Reading nanobody substitutions against a viral protein

The nanobody covers a mostly helical surface, with both hydrophobic and charged side chains, on a nucleotide modification associated domain-containing protein from a prokaryotic dsDNA virus. All structures and outcomes here come from a structural model and, though plausible, remain unverified by experiment.

Target sequence: MTDQTFHTALKEMAELHDKKNLDYGTDEDPFANVRASEEFGIPAWLGAIVRANDKMSRLKTFAKKRQLANESVEDSLLDLANYAVIALVLYRQAEAIHGREAPEVNG

Starting nanobody: QVQLVESGGGLVRTGGSLRLSCAASGSVTRIFFAKWYRQAPGLQREWIATIIAIGLEYYASSVEGRFTGSRENEETVYLYLNNLEPEDTAVYYCEVFDQDSQRLYWGQGTQVTVSS

The two are predicted to dock like this:
């Protein structure tokens, strides 16, 4: 029973990701919006972490004030989880191309 | 139309400190990444710091240990300049990546002058 509820949440995460790809991504690059940070010299996986942190900040506001404007707690939790998975995928893609290198964040 | 404003520069003696700020206006609404540059007279623009919203900070070796960046909120980034030396005299610029517009913006710069 506990495993079923966890796996159900994973399915919801996947459906949310697929829906957002239809709305914001492209057929050639489903992560195009997240990859925009690369134009600023920030690795794409780190860009995903920054987006996850934005969702964490919204959850902190809810915990403090018990209110979120224009977004439910559940939506923020699902987005946070999805950005973590996106970061993992992007990190693995970068490792496959470049190997483990020092962070490339500089001028 | 001004999108980004640096301020906080001025004249200071060697060993002094200043706080520079980079504040969003107009279309810039959420700053997730910021870089600081400086340009001394007759020299090329030099990268000096990168500040990332999640608390990661990277510095050029010329300023590491003396300069500290921070992100006040989504609309404002600071650079604290400590133990200033005459060689730090330059116009300081910020460049930001605005998350909502997905665009890069530059400020007009703020002058820092360090007297001996």
């Amino acid at each position: 029973m506990t495993d079923q509820t966890f796996h159900t949440a994973l399915k919801e995460m996947a459906e949310l990701h697929d829906k957002k790809n239809l709305d914001y991504g492209t057929d050639e690059d489903p992560f195009a919006n997240v990859r925009a940070s690369e134009e600023f010299g920030i690795p794409a996986w780190l860009g995903a972490i920054v987006r996850a942190n934005d969702k964490m900040s919204r959850l902190k506001t809810f915990a403090k004030k018990r209110q979120l404007a224009n977004e439910s707690v559940e939506d923020s939790l699902l987005d946070l989880a999805n950005y973590a998975v996106i970061a993992l995928v992007l990190y693995r893609q970068a490792e496959a191309i470049h190997g483990r290198e020092a962070p490339e964040v500089n001028g | 139309q001004v999108q980004l404003v640096e301020s906080g520069g001025g004249l200071v003696r060697t060993g002094g400190s200043l706080r520079l700020s980079c504040a969003a206006s107009g279309s810039v609404t959420r700053i997730f990444f910021a870089k600081w540059y400086r340009q001394a007279p007759g020299l090329q623009r030099e990268w000096i710091a990168t500040i990332i919203a999640i608390g990661l900070e990277y510095y050029a070796s010329s300023v590491e240990g003396r300069f500290t960046g921070s992100r006040e909120n989504e609309e404002t980034v600071y650079l604290y300049l400590n133990n200033l030396e005459p060689e730090d005299t330059a116009v300081y610029y910020c460049e930001v990546f605005d998350q909502d517009s997905q665009r890069l913006y530059w400020g007009q710069g703020t002058q820092v002058t360090v007297s001996s």

Numbering runs sequentially along each chain, not by an antibody scheme. Residues belong to the nanobody unless marked as the target's. Each mutant is compared with the reference, the best design so far.

Problem: What does Q99F, in CDR3, do to the starting design?

Solution: It is predicted to strengthen binding and becomes the reference. Q99 only grazes target R51, whereas F99 packs against target G47, R51 and Y83. The ring probably fills space left open beside the small glycine.

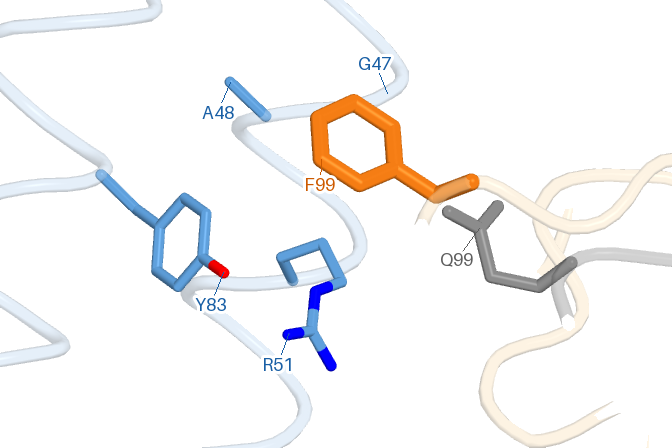
Q99F beside target G47, R51 and Y83, with the old side chain gray, the new one orange and target residues blue. These views use one predicted model apiece and draw its polar contacts as dashes; a bond that most other predictions lack is treated as absent in the text.

Problem: How does the CDR1 mutant F32N+F33N compare?

Solution: It ranks far lower, and the model cannot place it reliably. Between them, the two rings cover target S37, F40, I42, L46, G47 and V50. Small, polar asparagines seem poor cover for this largely hydrophobic patch.

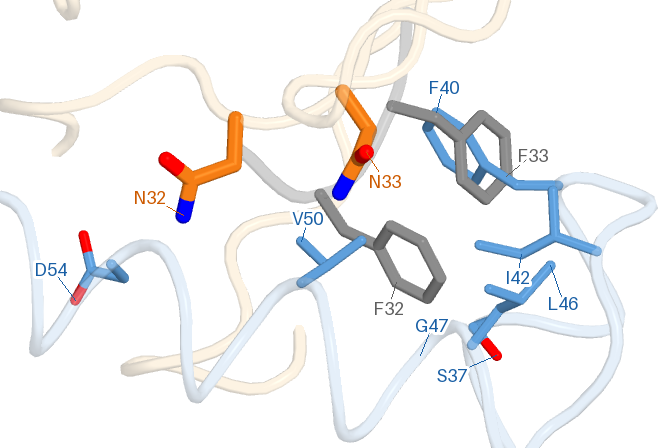
F32N+F33N near target F40, I42, L46 and V50.

Problem: What follows from F33Q+F97S, spanning CDR1 and CDR3?

Solution: Predicted affinity is much lower, with no dependable pose. F33 rests on target S37, F40 and I42, and F97 on target A36, S37 and F40. Making both polar probably deprives target F40 of important hydrophobic partners.

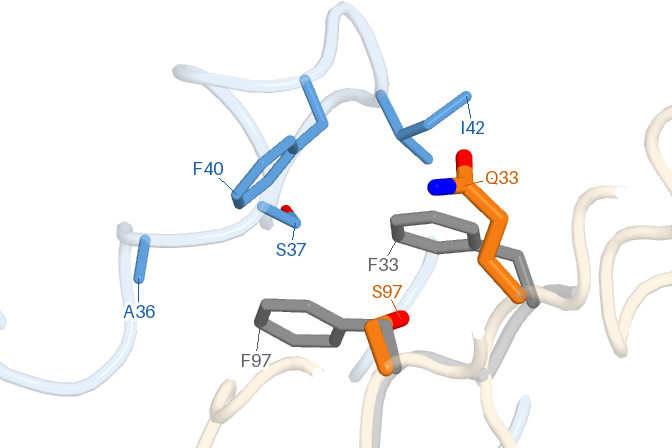
F33Q+F97S laid onto the reference pose, near target A36, S37, F40 and I42.

Problem: What is the effect of F97V+F99L in CDR3?

Solution: The pair is predicted to weaken binding. V97 keeps target F40 but loses target A36 and S37, while L99 trades target G47, R51 and Y83 for target D54. The smaller side chains appear to fill the site less well, though either could be responsible.

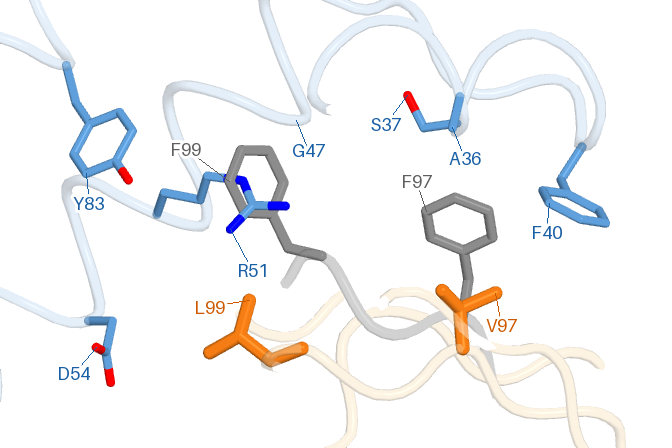
F97V+F99L near target F40, R51, D54 and Y83.

Problem: How does I54M+L56W, in CDR2, fare?

Solution: It is predicted to be strongly deleterious, and its placement is uncertain. I54 sits against target I49, V50 and N53, while L56 just brushes target L46. Methionine may fit less snugly, or tryptophan may be too bulky.

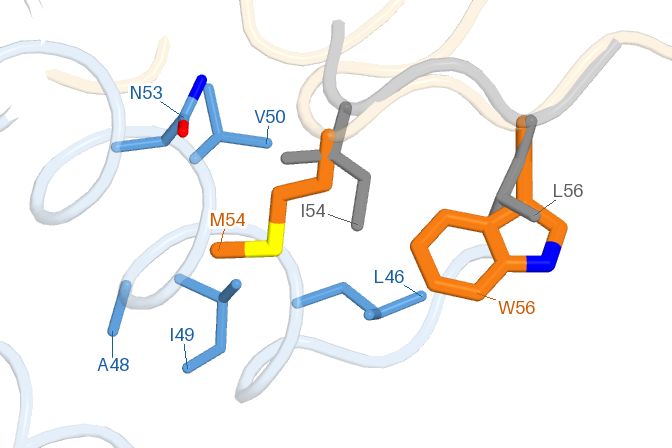
I54M+L56W laid onto the reference pose, near target L46, I49, V50 and N53.

Problem: What happens with F32S alone?

Solution: It is predicted to be about neutral, so the reference stays. Serine gives up packing on target S37, I42, L46 and G47 and only skims target V50. F33 now reaches target V50, perhaps compensating. This suggests that position 33 mattered more in F32N+F33N.

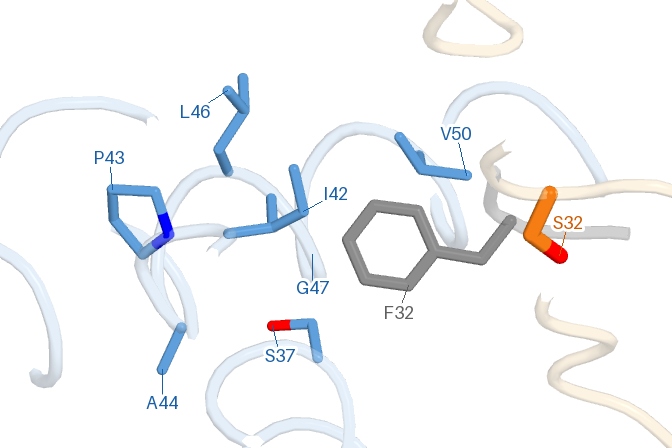
F32S near target S37, I42, L46, G47 and V50.

Problem: Where does Q102L, in CDR3, rank?

Solution: It ranks lower and lacks a trustworthy pose. Q102 packs on target N33 and V34 and hydrogen bonds to the backbone of target A36. A leucine side chain cannot make that bond, which may explain the drop.

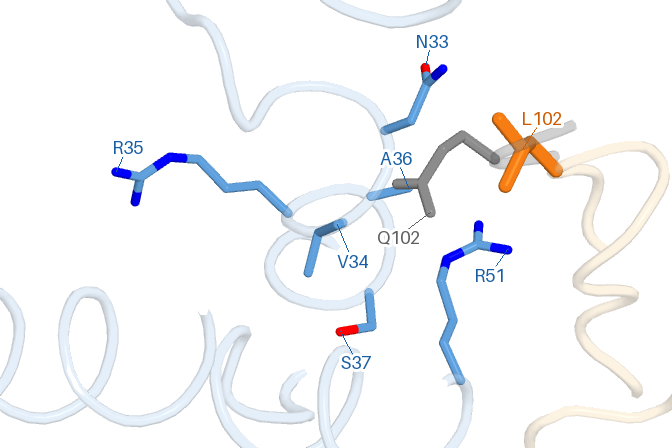
Q102L near target N33, V34 and A36.

Problem: What does R30S+F97I, in CDR1 and CDR3, do?

Solution: This mutant is predicted to bind more tightly and becomes the reference. R30 lies close to the like charges of target R51 and K55, whereas S30 hydrogen bonds to target R51. I97 retains only target F40. The pose shifts, moving F32 off target I42 and L46 and onto target A36 and R51. Relief of repulsion is plausible, but neither substitution is tested alone.

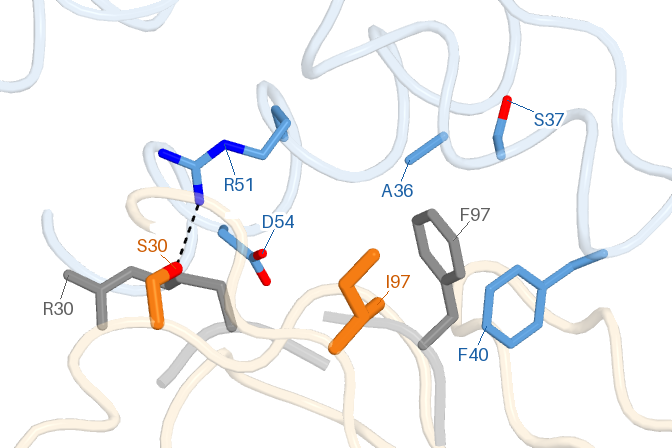
R30S+F97I near target F40, R51 and D54.

Problem: How does S30K+L104R, in CDR1 and CDR3, compare?

Solution: Predicted affinity is far lower. K30 exchanges the hydrogen bond to target R51 for a salt bridge with target D54. Where L104 has no lasting contact, R104 packs on target F40 and bonds to the backbone of target E39. However, the pose shifts, and the framework loses the R71 salt bridge to target D54 and the E72 backbone bond to target S57. The new contacts apparently do not repay these losses.

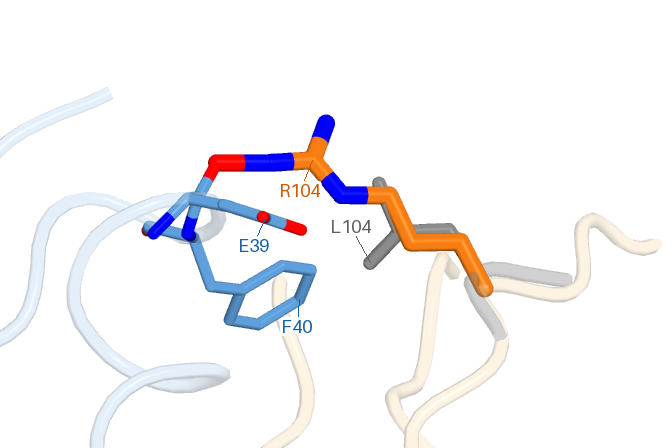
L104R near target E39 and F40, with the old binder laid onto the new pose.

Problem: What comes of Y58R+Q102E, in CDR2 and CDR3?

Solution: It is predicted to weaken binding greatly, and no convincing pose emerges. Y58 packs on target I42, and Q102 on target N33. Both positions become charged at once, so the cause is unresolved.

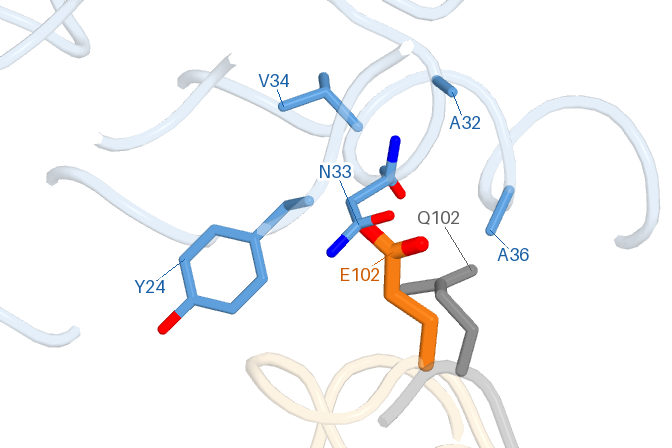
Q102E laid onto the reference pose, near target Y24, N33 and V34.

Problem: What is the effect of I97L alone?

Solution: It ranks far lower, with the complex left uncertain. I97 packs on target F40, and leucine is similarly sized and hydrophobic, differing in its branching. The contacts do not explain so large a drop.

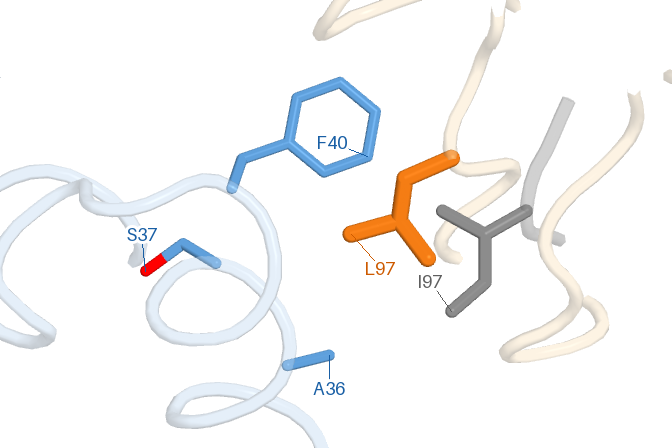
I97L near target A36, S37 and F40.

Problem: How does F33A+L104R fare?

Solution: It is predicted to bind more weakly. A33 keeps target F40 but loses target S37 and V50, while R104 again meets target E39 and F40. In the shifted pose, S30 and F32 both let go of target R51. The missing ring may be the cause, although R104 is also a suspect.

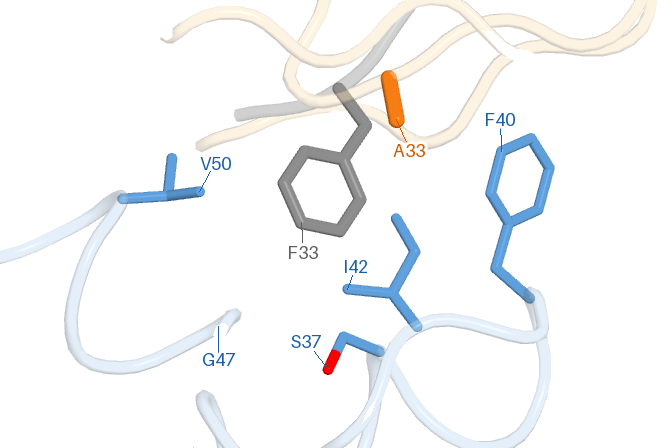
F33A near target S37, F40, I42 and V50.

Problem: What does Y58R+I97L do?

Solution: The combination is predicted to be beneficial and becomes the reference. Position 58 trades packing on target I42 for a hydrogen bond to the backbone of target F40. L97 still packs on target F40, and D100 gains contact with target Y24. Since I97L alone ranks far lower, R58 makes the difference in this background, perhaps by anchoring the pose. That also casts suspicion on Q102E in the earlier pair.

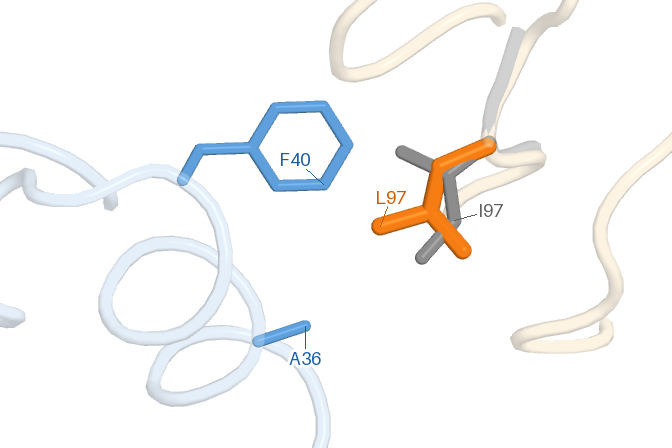
I97L near target A36 and F40.

Problem: Where does L56D+Q102E, in CDR2 and CDR3, rank?

Solution: It ranks much lower and cannot be placed with confidence. L56 lightly touches target I42 and L46, unpromising neighbours for a charge. Q102 packs on target N33 and bonds to its backbone, probably through an amide donor that glutamate lacks. Either change could contribute.

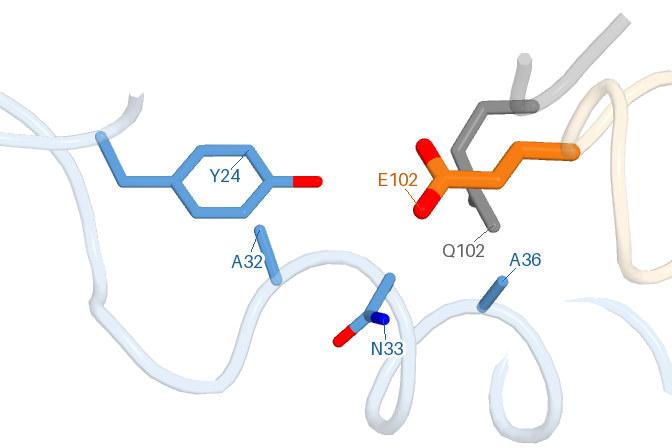
Q102E near target Y24, N33 and A36.

Problem: What follows from F32L+R58Y, in CDR1 and CDR2?

Solution: Predicted affinity is far lower. L32 keeps target G47, V50 and R51 but loses target V34. Y58 gives up the backbone bond to target F40 and packs on target V105, while the shifted pose takes F33 off target S37 and V50. Y58 with L97 has already ranked poorly, so the reversion is the likelier cause.

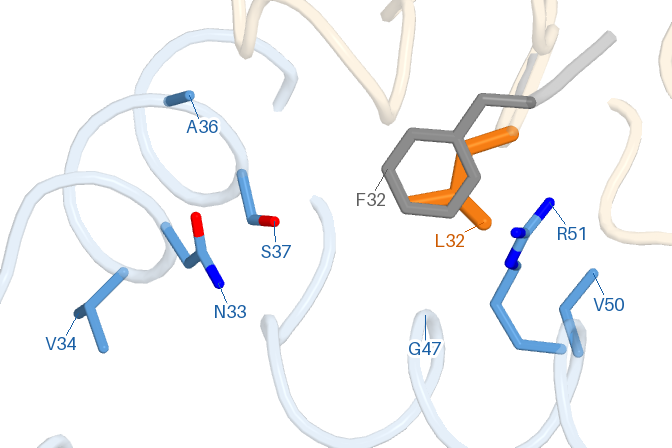
F32L near target V34, G47, V50 and R51.

Problem: What happens with L97D in CDR3?

Solution: It is predicted to be severely deleterious, leaving no reliable pose. L97 lies against the ring of target F40, where burying a carboxylate would probably be costly.

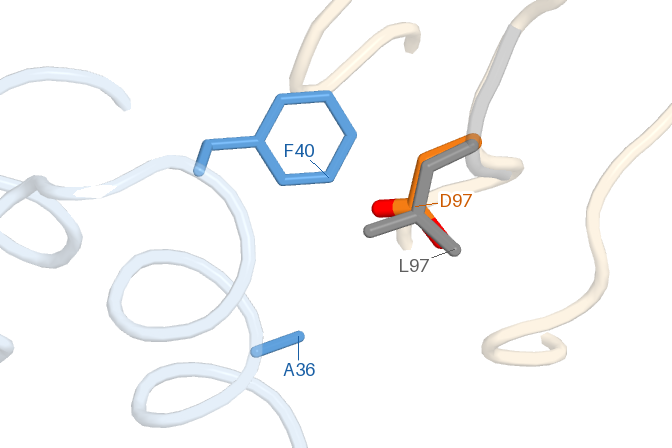
L97D laid onto the reference pose, near target A36 and F40.

The best design overall carries R30S+Y58R+F97L+Q99F. It ranks far higher than the start, and its predicted interface is moderately confident.

Final nanobody: QVQLVESGGGLVRTGGSLRLSCAASGSVTSIFFAKWYRQAPGLQREWIATIIAIGLERYASSVEGRFTGSRENEETVYLYLNNLEPEDTAVYYCEVLDFDSQRLYWGQGTQVTVSS

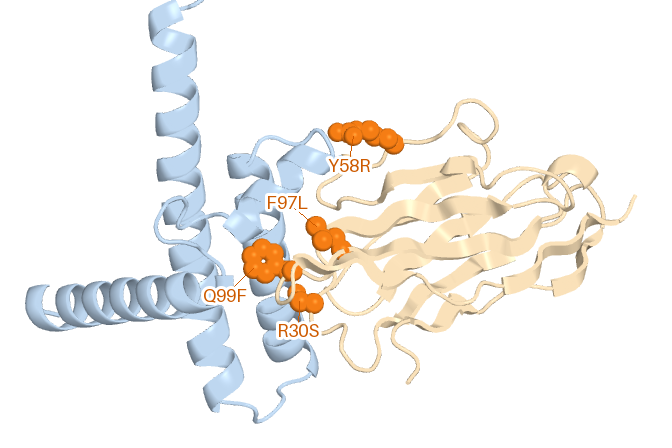
The final complex, with the target pale blue, the nanobody pale orange and side chains that differ from the start as orange spheres.

The predictions favor hydrophobic cover for target F40, I42 and V50, supplied by F33, I52, I54 and a nonpolar residue at 97. Leucine at 97 is favored only alongside R58, which bonds to the backbone of target F40. They also favor an aromatic ring at 99, finally nestled among target Y24, N33, V34 and R51. Position 32 seems more forgiving, at least in the earlier pose.

Around this core, the favored pattern is a small, neutral hydrogen-bonding residue at 30 for target R51 and glutamine at 102 for the backbone near target N33. The framework adds salt bridges from R71 to target D54 and from E74 to target R51 and R58.

The predictions argue against a charge at 97 and leucine at 102. With less certainty, because these changes come in pairs, they also discourage small or polar residues at 33, positive charge at 30 or 104, glutamate at 102, and tryptophan or aspartate at 56.